Client: The target is a bacterial VRR-NUC domain-containing protein.

Target sequence: MQKNKMPVPTEAQEQMTLFSWAAMQSGKYPELNLLYHVPNGGSRHKAEAGRLRAEGVKAGVPDLCLPVARGQYHGLYIELKRQRGGRTSDHQSEWLDALSAQGYKAALCYGWEQAAGTIIEYLTGGGTHD

Starting minibinder: SLDDYTDEQKEILDDLGEKFEFLDGLTVDNLPTEEQLKELAKELGIDFDPDDKSSFGEVMNYVLLFIDYQAKKEEAEKKQ

This is the structural model for those sequences.
């Protein structure tokens, strides 16, 4: 009943679920208090879009940043897509590659559950080395 | 728009709103407590464990769909 009767979550809904999960898990993983959404969208209004660009908003920046160093990585960036139908733009791919080249872990995740798993792996051992 | 929801989905979401008063006050800045999610999960027949991502995601999906649906319903009502 439930899965077949509800629509597939949007990207925004996936992001909201992730942040709700992060809030509830922050007692166990205090580093989750540093997870934040990176503004990367434009406005459909030309004047507002121009202002946002002048203020430094850039298309394609990954949606999420966890500025917590682990192992060799300076932090974690995540591009979050809905579970089905998500597409990665050229700008998004360029950002992921550039961030990786600068020593960040940069990941593309489909759905909040995959993003949450990536974050926990990052915090608990995925970037660990001696 | 409301057209994104089937009549059956609308019925489910309307029924939840009648049963759970806390849903009427929700915003993205005031999401439900763990206890409220447990109560909602019981009604939905979901075996809720906040440490189980699958069960957490199932319950949260209904919460977020309810928020979206109510906003669209209120917008539609204003245009009448």
């Amino acid at each position: 009943m439930q899965k077949n009767k509800m629509p597939v979550p949007t990207e925004a809904q996936e992001q909201m679920t992730l942040f709700s999960w992060a809030a509830m898990q922050s007692g166990k993983y205090p580093e989750l208090n540093l997870l934040y959404h990176v503004p990367n969208g434009g406005s459909r209004h030309k004047a507002e879009a121009g202002r946002l660009r002048a203020e430094g908003v850039k298309a394609g920046v990954p949606d999420l940043c966890l500025p917590v160093a682990r192992g060799q990585y300076h932090g974690l960036y995540i591009e979050l897509k809905r579970q089905r139908g998500g597409r990665t733009s050229d700008h998004q791919s360029e950002w992921l590659d550039a961030l990786s080249a600068q020593g960040y872990k940069a990941a593309l995740c489909y759905g909040w559950e995959q993003a949450a798993g990536t974050i926990i792996e990052y915090l608990t051992g995925g970037g660990t080395h001696d | 728009s409301l057209d994104d929801y089937t009549d059956e989905q609308k019925e489910i979401l309307d029924d939840l709103g009648e049963k759970f008063e806390f849903l009427d006050g929700l915003t993205v800045d005031n999401l439900p407590t763990e206890e409220q999610l447990k109560e909602l999960a019981k009604e939905l027949g979901i075996d809720f464990d906040p440490d189980d991502k699958s069960s957490f995601g199932e319950v949260m999906n209904y919460v977020l769909l309810f928020i979206d649906y109510q906003a669209k319903k209120e917008e539609a009502e204003k245009k009448q």

Consultant: All structures and outcomes here come from comparing computed models, not from measurements.

Client: The first mutant has asparagine in place of the binder's Asp51, a loop residue that hydrogen-bonds to the target's Gln25. What happens?

Consultant: The predicted effect is neutral, so the starting design stays. Asn51 only grazes Gln25, while the backbone of binder Ser54 gains a hydrogen bond to target Glu113, which may offset the loss.

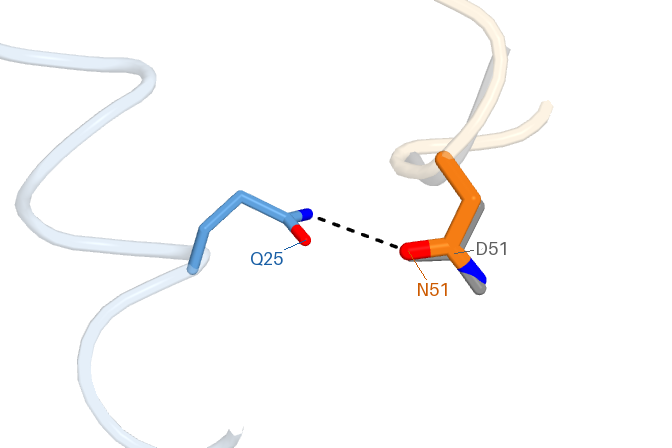
Asparagine in place of Asp51 near target Gln25, with the old side chain gray, the new one orange and the target residue blue. Only one of the repeated predictions is pictured each time, with dashes for its possible hydrogen bonds; the text follows the consensus of the predictions, so the two can differ.

Client: What about histidine in place of Phe56? In the binder's third helix, this ring rests against target Thr17, Ser20, Trp21, Met24 and Trp112.

Consultant: That mutant is a far poorer predicted binder. It has no reliable placement on the target, so its contacts are unknown. The largely hydrophobic patch probably suits phenylalanine much better than a smaller, more polar ring.

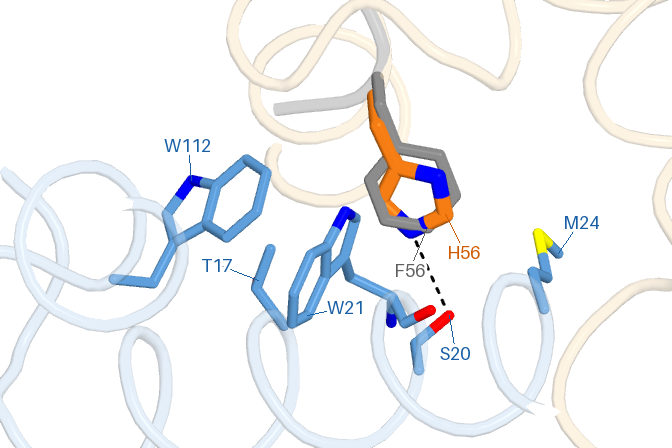
Histidine in place of Phe56, with target Thr17, Ser20, Trp21, Met24 and Trp112.

Client: And threonine in place of Asp68, which lies farther along that helix and just brushes target Gln13?

Consultant: The modelled interaction is about as strong as before, and Asp68 stays. Thr68 hydrogen-bonds to Gln13, but binder Gln9 and Ile12 lose their packing against target Met6, so the changes may cancel.

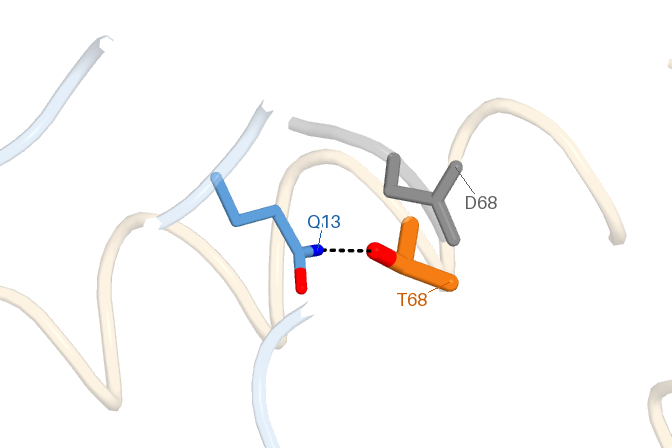
Threonine in place of Asp68, with target Gln13.

Client: What does serine in place of Thr27 do? This binder loop residue has no lasting contact with the target.

Consultant: It makes no real difference to predicted binding and is not kept. Ser27 also stays clear of the target. Neighboring binder Val28 loses its contact with target Met16, apparently at little cost.

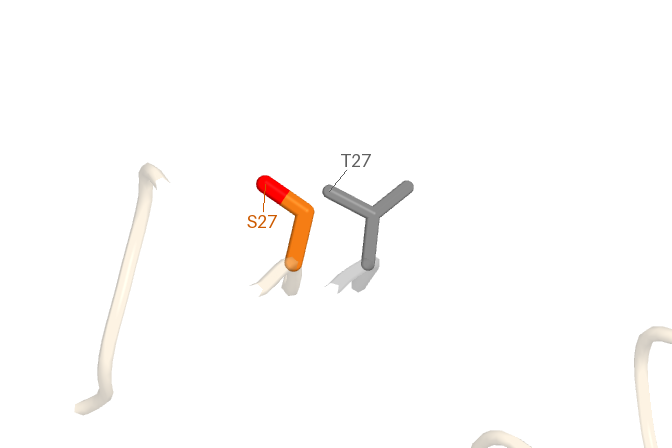
Serine in place of Thr27, with no target residue close enough to be drawn.

Client: The next mutant combines aspartate in place of Pro32 with arginine in place of Leu64. The loop proline skims target Met24, and the leucine, in the third helix, lies against target Gln13, Met16 and Thr17.

Consultant: The predicted effect is strongly negative, and the complex cannot be modelled with confidence. Arginine may bring a long, charged side chain into a snug site, or losing proline may loosen the loop. Their shares cannot be separated.

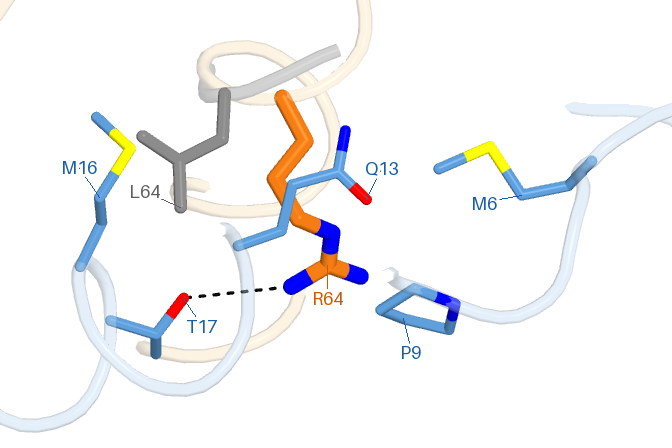
Arginine in place of Leu64, with target Met6, Pro9, Gln13, Met16 and Thr17.

Client: How about valine in place of Lys53 with tyrosine in place of Gly57, both in the third helix? The lysine lies along target Trp112, Glu113 and Ala116, and the glycine is just within reach of target Thr17 and Trp112.

Consultant: The modelled interaction gets much weaker, with no trustworthy arrangement to inspect. Valine lacks lysine's reach and its charge near Glu113, while tyrosine may not fit where glycine sits. Either or both could be responsible.

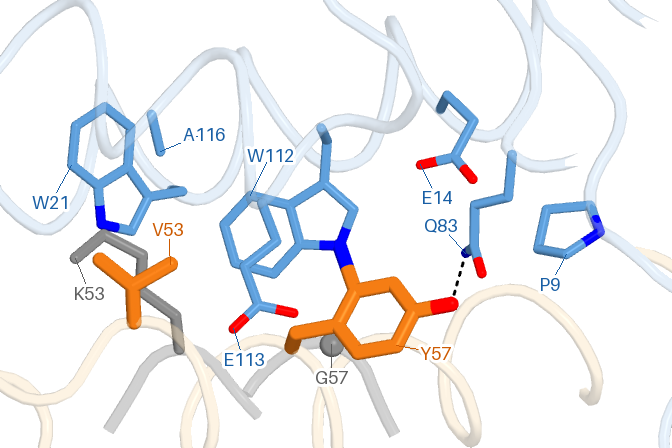
Valine in place of Lys53 and tyrosine in place of Gly57, with target residues including Trp21, Trp112, Glu113 and Ala116.

Client: What about valine in place of Pro50, a loop residue whose backbone hydrogen-bonds to target Gln25?

Consultant: This is a better predicted binder and becomes the best design so far. Val50 keeps the backbone bond and adds packing against target Met24. That extra hydrophobic contact is the likely benefit.

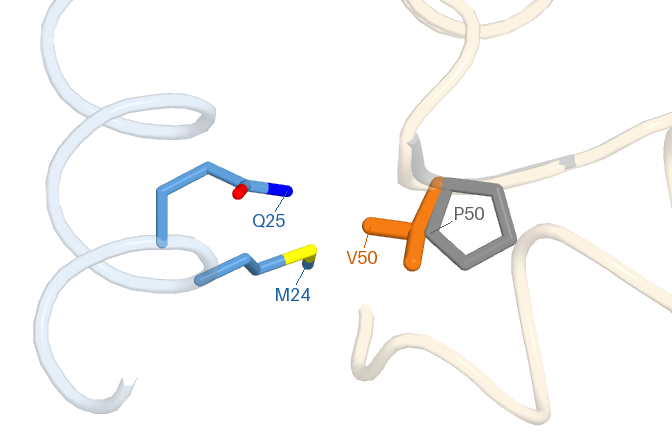
Valine in place of Pro50, with target Met24 and Gln25.

Client: On that design, take tyrosine in place of Leu44 and methionine in place of Phe56. The leucine, in the second helix, grazes target Met1, and the phenylalanine covers the patch around target Trp21 and Trp112.

Consultant: The predicted effect is negative, so neither is kept. Tyr44 makes no stable target contact. Met56 holds most of the patch but loses target Thr17, while binder Val50 gains packing against target Gln25. A flexible chain may fill the patch less well than a ring, though Tyr44 could also contribute.

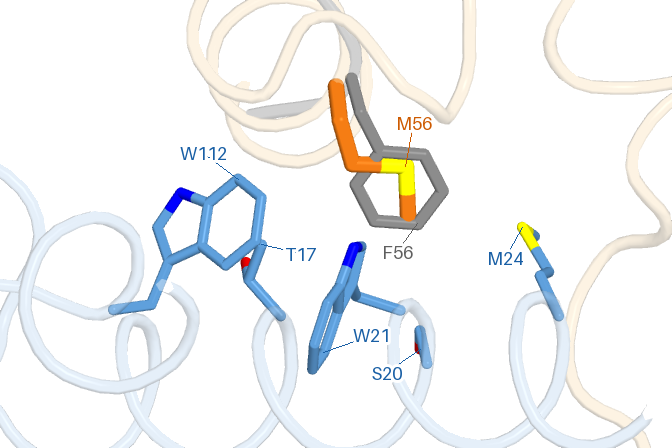
Methionine in place of Phe56, with target Thr17, Ser20, Trp21, Met24 and Trp112.

Client: And alanine in place of Leu65? From the third helix, the leucine presses against Met6 and Pro7 in the target's N-terminal loop.

Consultant: The modelled interaction gets much stronger, and Ala65 joins Val50 in the best design so far. Alanine keeps the Met6 contact and gives up Pro7. In the binder's first helix, Ile12 now meets target Lys5 and Leu13 meets target Met6. The smaller side chain probably lets the target's loop settle against that helix.

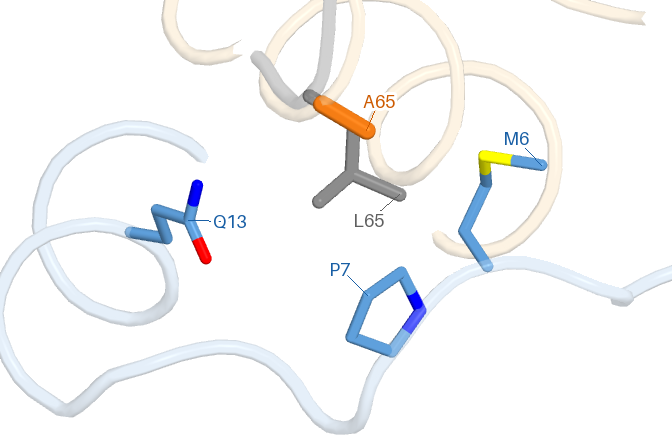
Alanine in place of Leu65, with target Met6, Pro7 and Gln13.

Client: Next door, what does tyrosine in place of Leu64 do? The leucine now sits against target Gln13 and Met16.

Consultant: It gives a poorer predicted binder, so leucine stays. Tyr64 retains that packing and hydrogen-bonds to the backbone of target Gln13 and Thr17 and to the Thr17 side chain, but binder Gln9 loses target Pro7. The bulkier residue may disturb the surrounding fit by more than its hydrogen bonds repay.

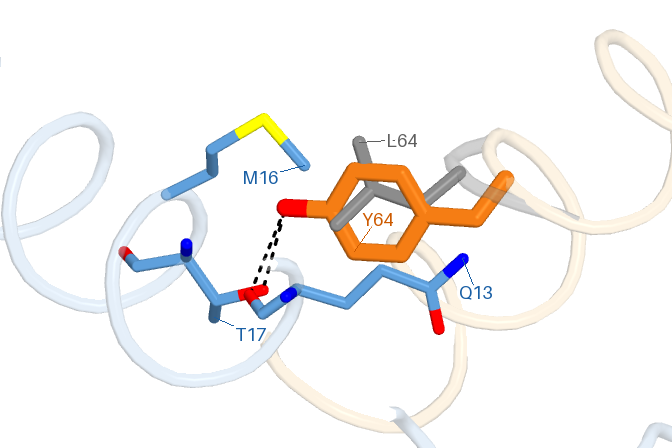
Tyrosine in place of Leu64, with target Gln13, Met16 and Thr17.

Client: Consider isoleucine in place of Phe56 with glycine in place of Ala65. The ring still spans its usual patch, and the alanine touches target Met6.

Consultant: Together they weaken the modelled interaction and are dropped. Ile56 keeps target Met24 and Trp112 but loses Thr17, Ser20 and Trp21, and Gly65 has no lasting contact. Binder Gln9, Ile12 and Val50 lose packing against target Pro7, Met6 and Met24 respectively, though binder Met60 gains target Ser20. Both mutations remove packing surface, and glycine may also loosen the helix, so neither can be singled out.

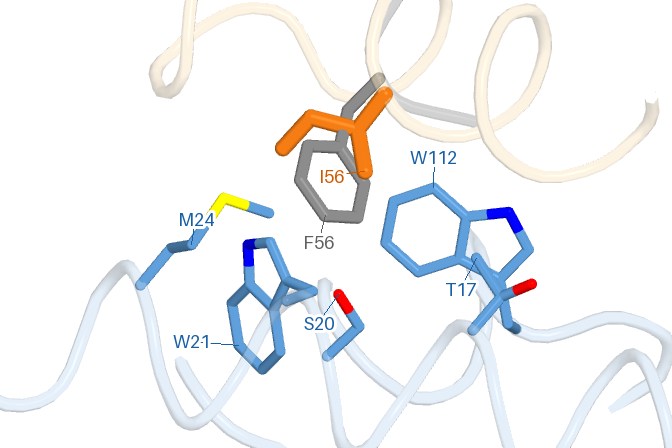
Isoleucine in place of Phe56, with target Thr17, Ser20, Trp21, Met24 and Trp112.

Client: What about aspartate in place of Asn61, a third-helix residue in faint contact with target Asn4, Met6 and Pro9?

Consultant: The mutant is an equally good predicted binder, and Asn61 stays. Asp61 only brushes Met6 and Pro9, perhaps too lightly for its charge to matter.

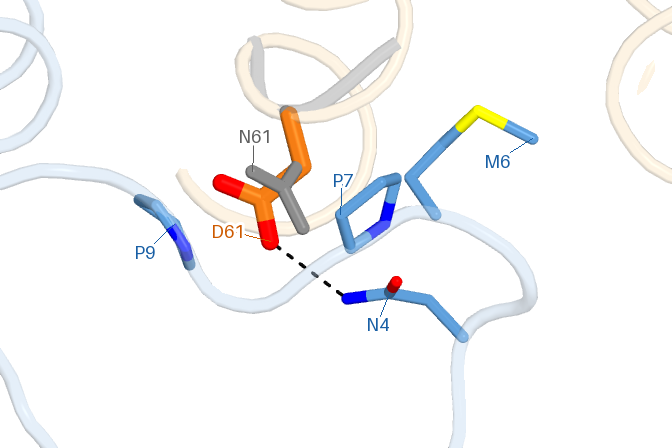
Aspartate in place of Asn61, with target Asn4, Met6, Pro7 and Pro9.

Client: In the second helix, how does tyrosine in place of Leu37 fare? The leucine leans on target Met24.

Consultant: Its predicted effect is negative, so it is not carried forward. Tyr37 keeps Met24 and hydrogen-bonds to target Ser20. Binder Val50 adds packing against target Gln25, and the backbone of binder Ser54 bonds to target Glu113. These gains do not explain the result, though the larger ring may fit awkwardly.

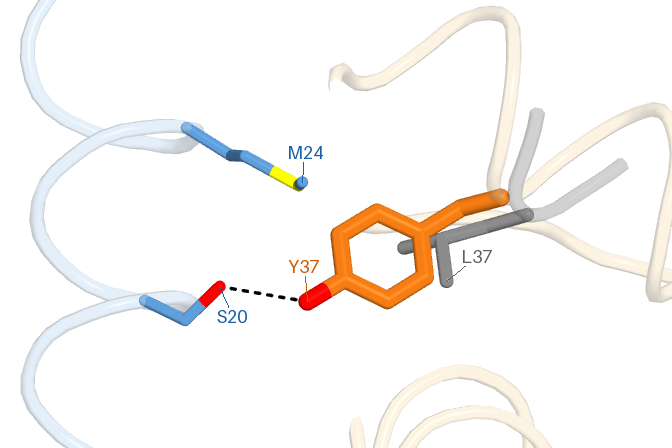
Tyrosine in place of Leu37, with target Ser20 and Met24.

Client: And glutamate in place of Leu13, which contacts target Met6 from the first helix?

Consultant: The modelled interaction gets weaker, and leucine is retained. Glu13 still lies against Met6, so the contacts alone give no reason. A charged carboxylate is probably a poorer neighbor for methionine than leucine is.

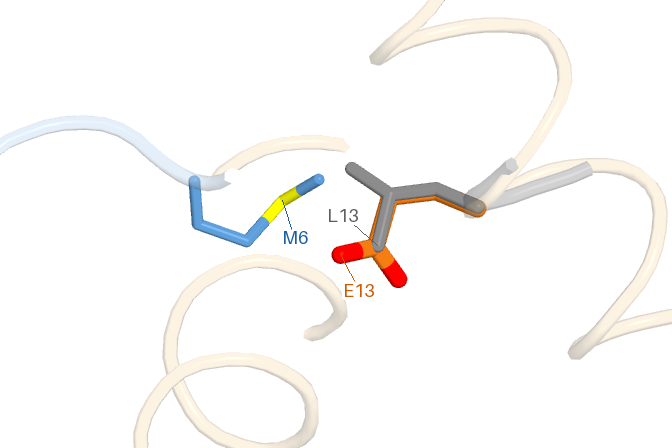
Glutamate in place of Leu13, with target Met6.

Client: In the same helix, what about histidine in place of Glu8, which forms a salt bridge with target Lys5?

Consultant: Predicted binding is essentially unchanged, and Glu8 stays. His8 has no stable target contact, binder Gln9 loses target Pro7, and binder Ile12 loses target Lys5 and Met6. The salt bridge seems dispensable, but why the other losses cost so little is unclear.

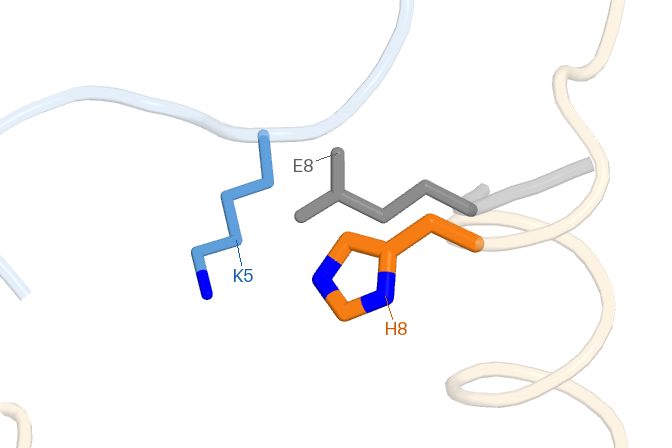
Histidine in place of Glu8, with target Lys5.

Client: Another mutant has proline in place of Phe20 and asparagine in place of Thr33, both in binder loops. The phenylalanine makes no consistent target contact, and the threonine skims target Met24.

Consultant: The predicted effect is positive, and both enter the best design so far. Pro20 stays off the target and Asn33 still only skims Met24, so the contacts leave the gain unexplained. Either mutation might favor a helpful loop shape.

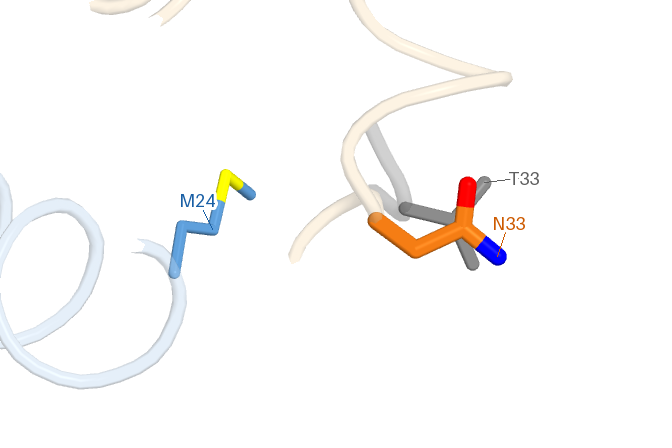
Asparagine in place of Thr33, with target Met24.

Client: What of aspartate in place of Glu8 with isoleucine in place of Val50? The glutamate now only grazes target Lys5, while the valine touches target Met24 and bonds through its backbone to target Gln25.

Consultant: The modelled interaction holds level, and neither is adopted. Asp8 has no lasting target contact, and Ile50 reproduces valine's contacts, suggesting that either branched side chain can serve there.

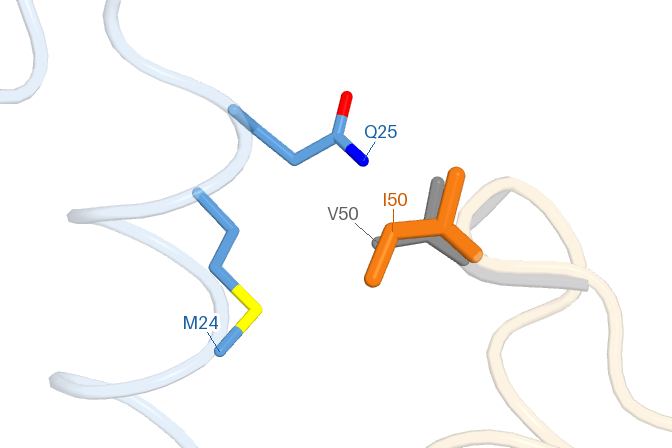
Isoleucine in place of Val50, with target Met24 and Gln25.

Client: Which design ranks highest overall?

Consultant: The one carrying Pro20, Asn33, Val50 and Ala65. It is a far better predicted binder than the start, and its interface is modelled with confidence.

Its sequence: SLDDYTDEQKEILDDLGEKPEFLDGLTVDNLPNEEQLKELAKELGIDFDVDDKSSFGEVMNYVLAFIDYQAKKEEAEKKQ

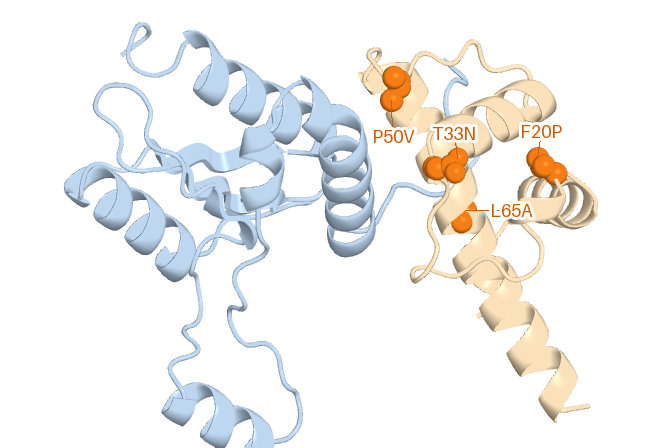
The whole final complex, with the target pale blue, the binder pale orange and the side chains that differ from the start as orange spheres.

Client: So what does this target want from a binder?

Consultant: The predictions favor well-fitted hydrophobic packing. Against the target's helices, binder Phe56 covers Thr17, Ser20, Trp21, Met24 and Trp112, and every mutant replacing it fares worse, though only histidine appears alone. Around it, the binder does better with leucine than tyrosine at 37 and 64, keeps Met60 and the long Lys53, and favors valine or isoleucine at 50, touching target Met24 while the backbone bonds to target Gln25.

At the target's N-terminal loop, the predictions favor a small alanine at binder position 65 and a nonpolar leucine at 13, with binder Gln9, Ile12 and Tyr62 also gathered around target Met6. Binder Pro20 and Asn33 help as a pair, while positions 8, 27, 51, 61 and 68 tolerate the mutations tried.

The predictions argue against a negative charge at binder position 13 and against adding bulk at 37 or 64 for the sake of hydrogen bonds. They also strongly disfavor the binder pairs Asp32 with Arg64 and Val53 with Tyr57.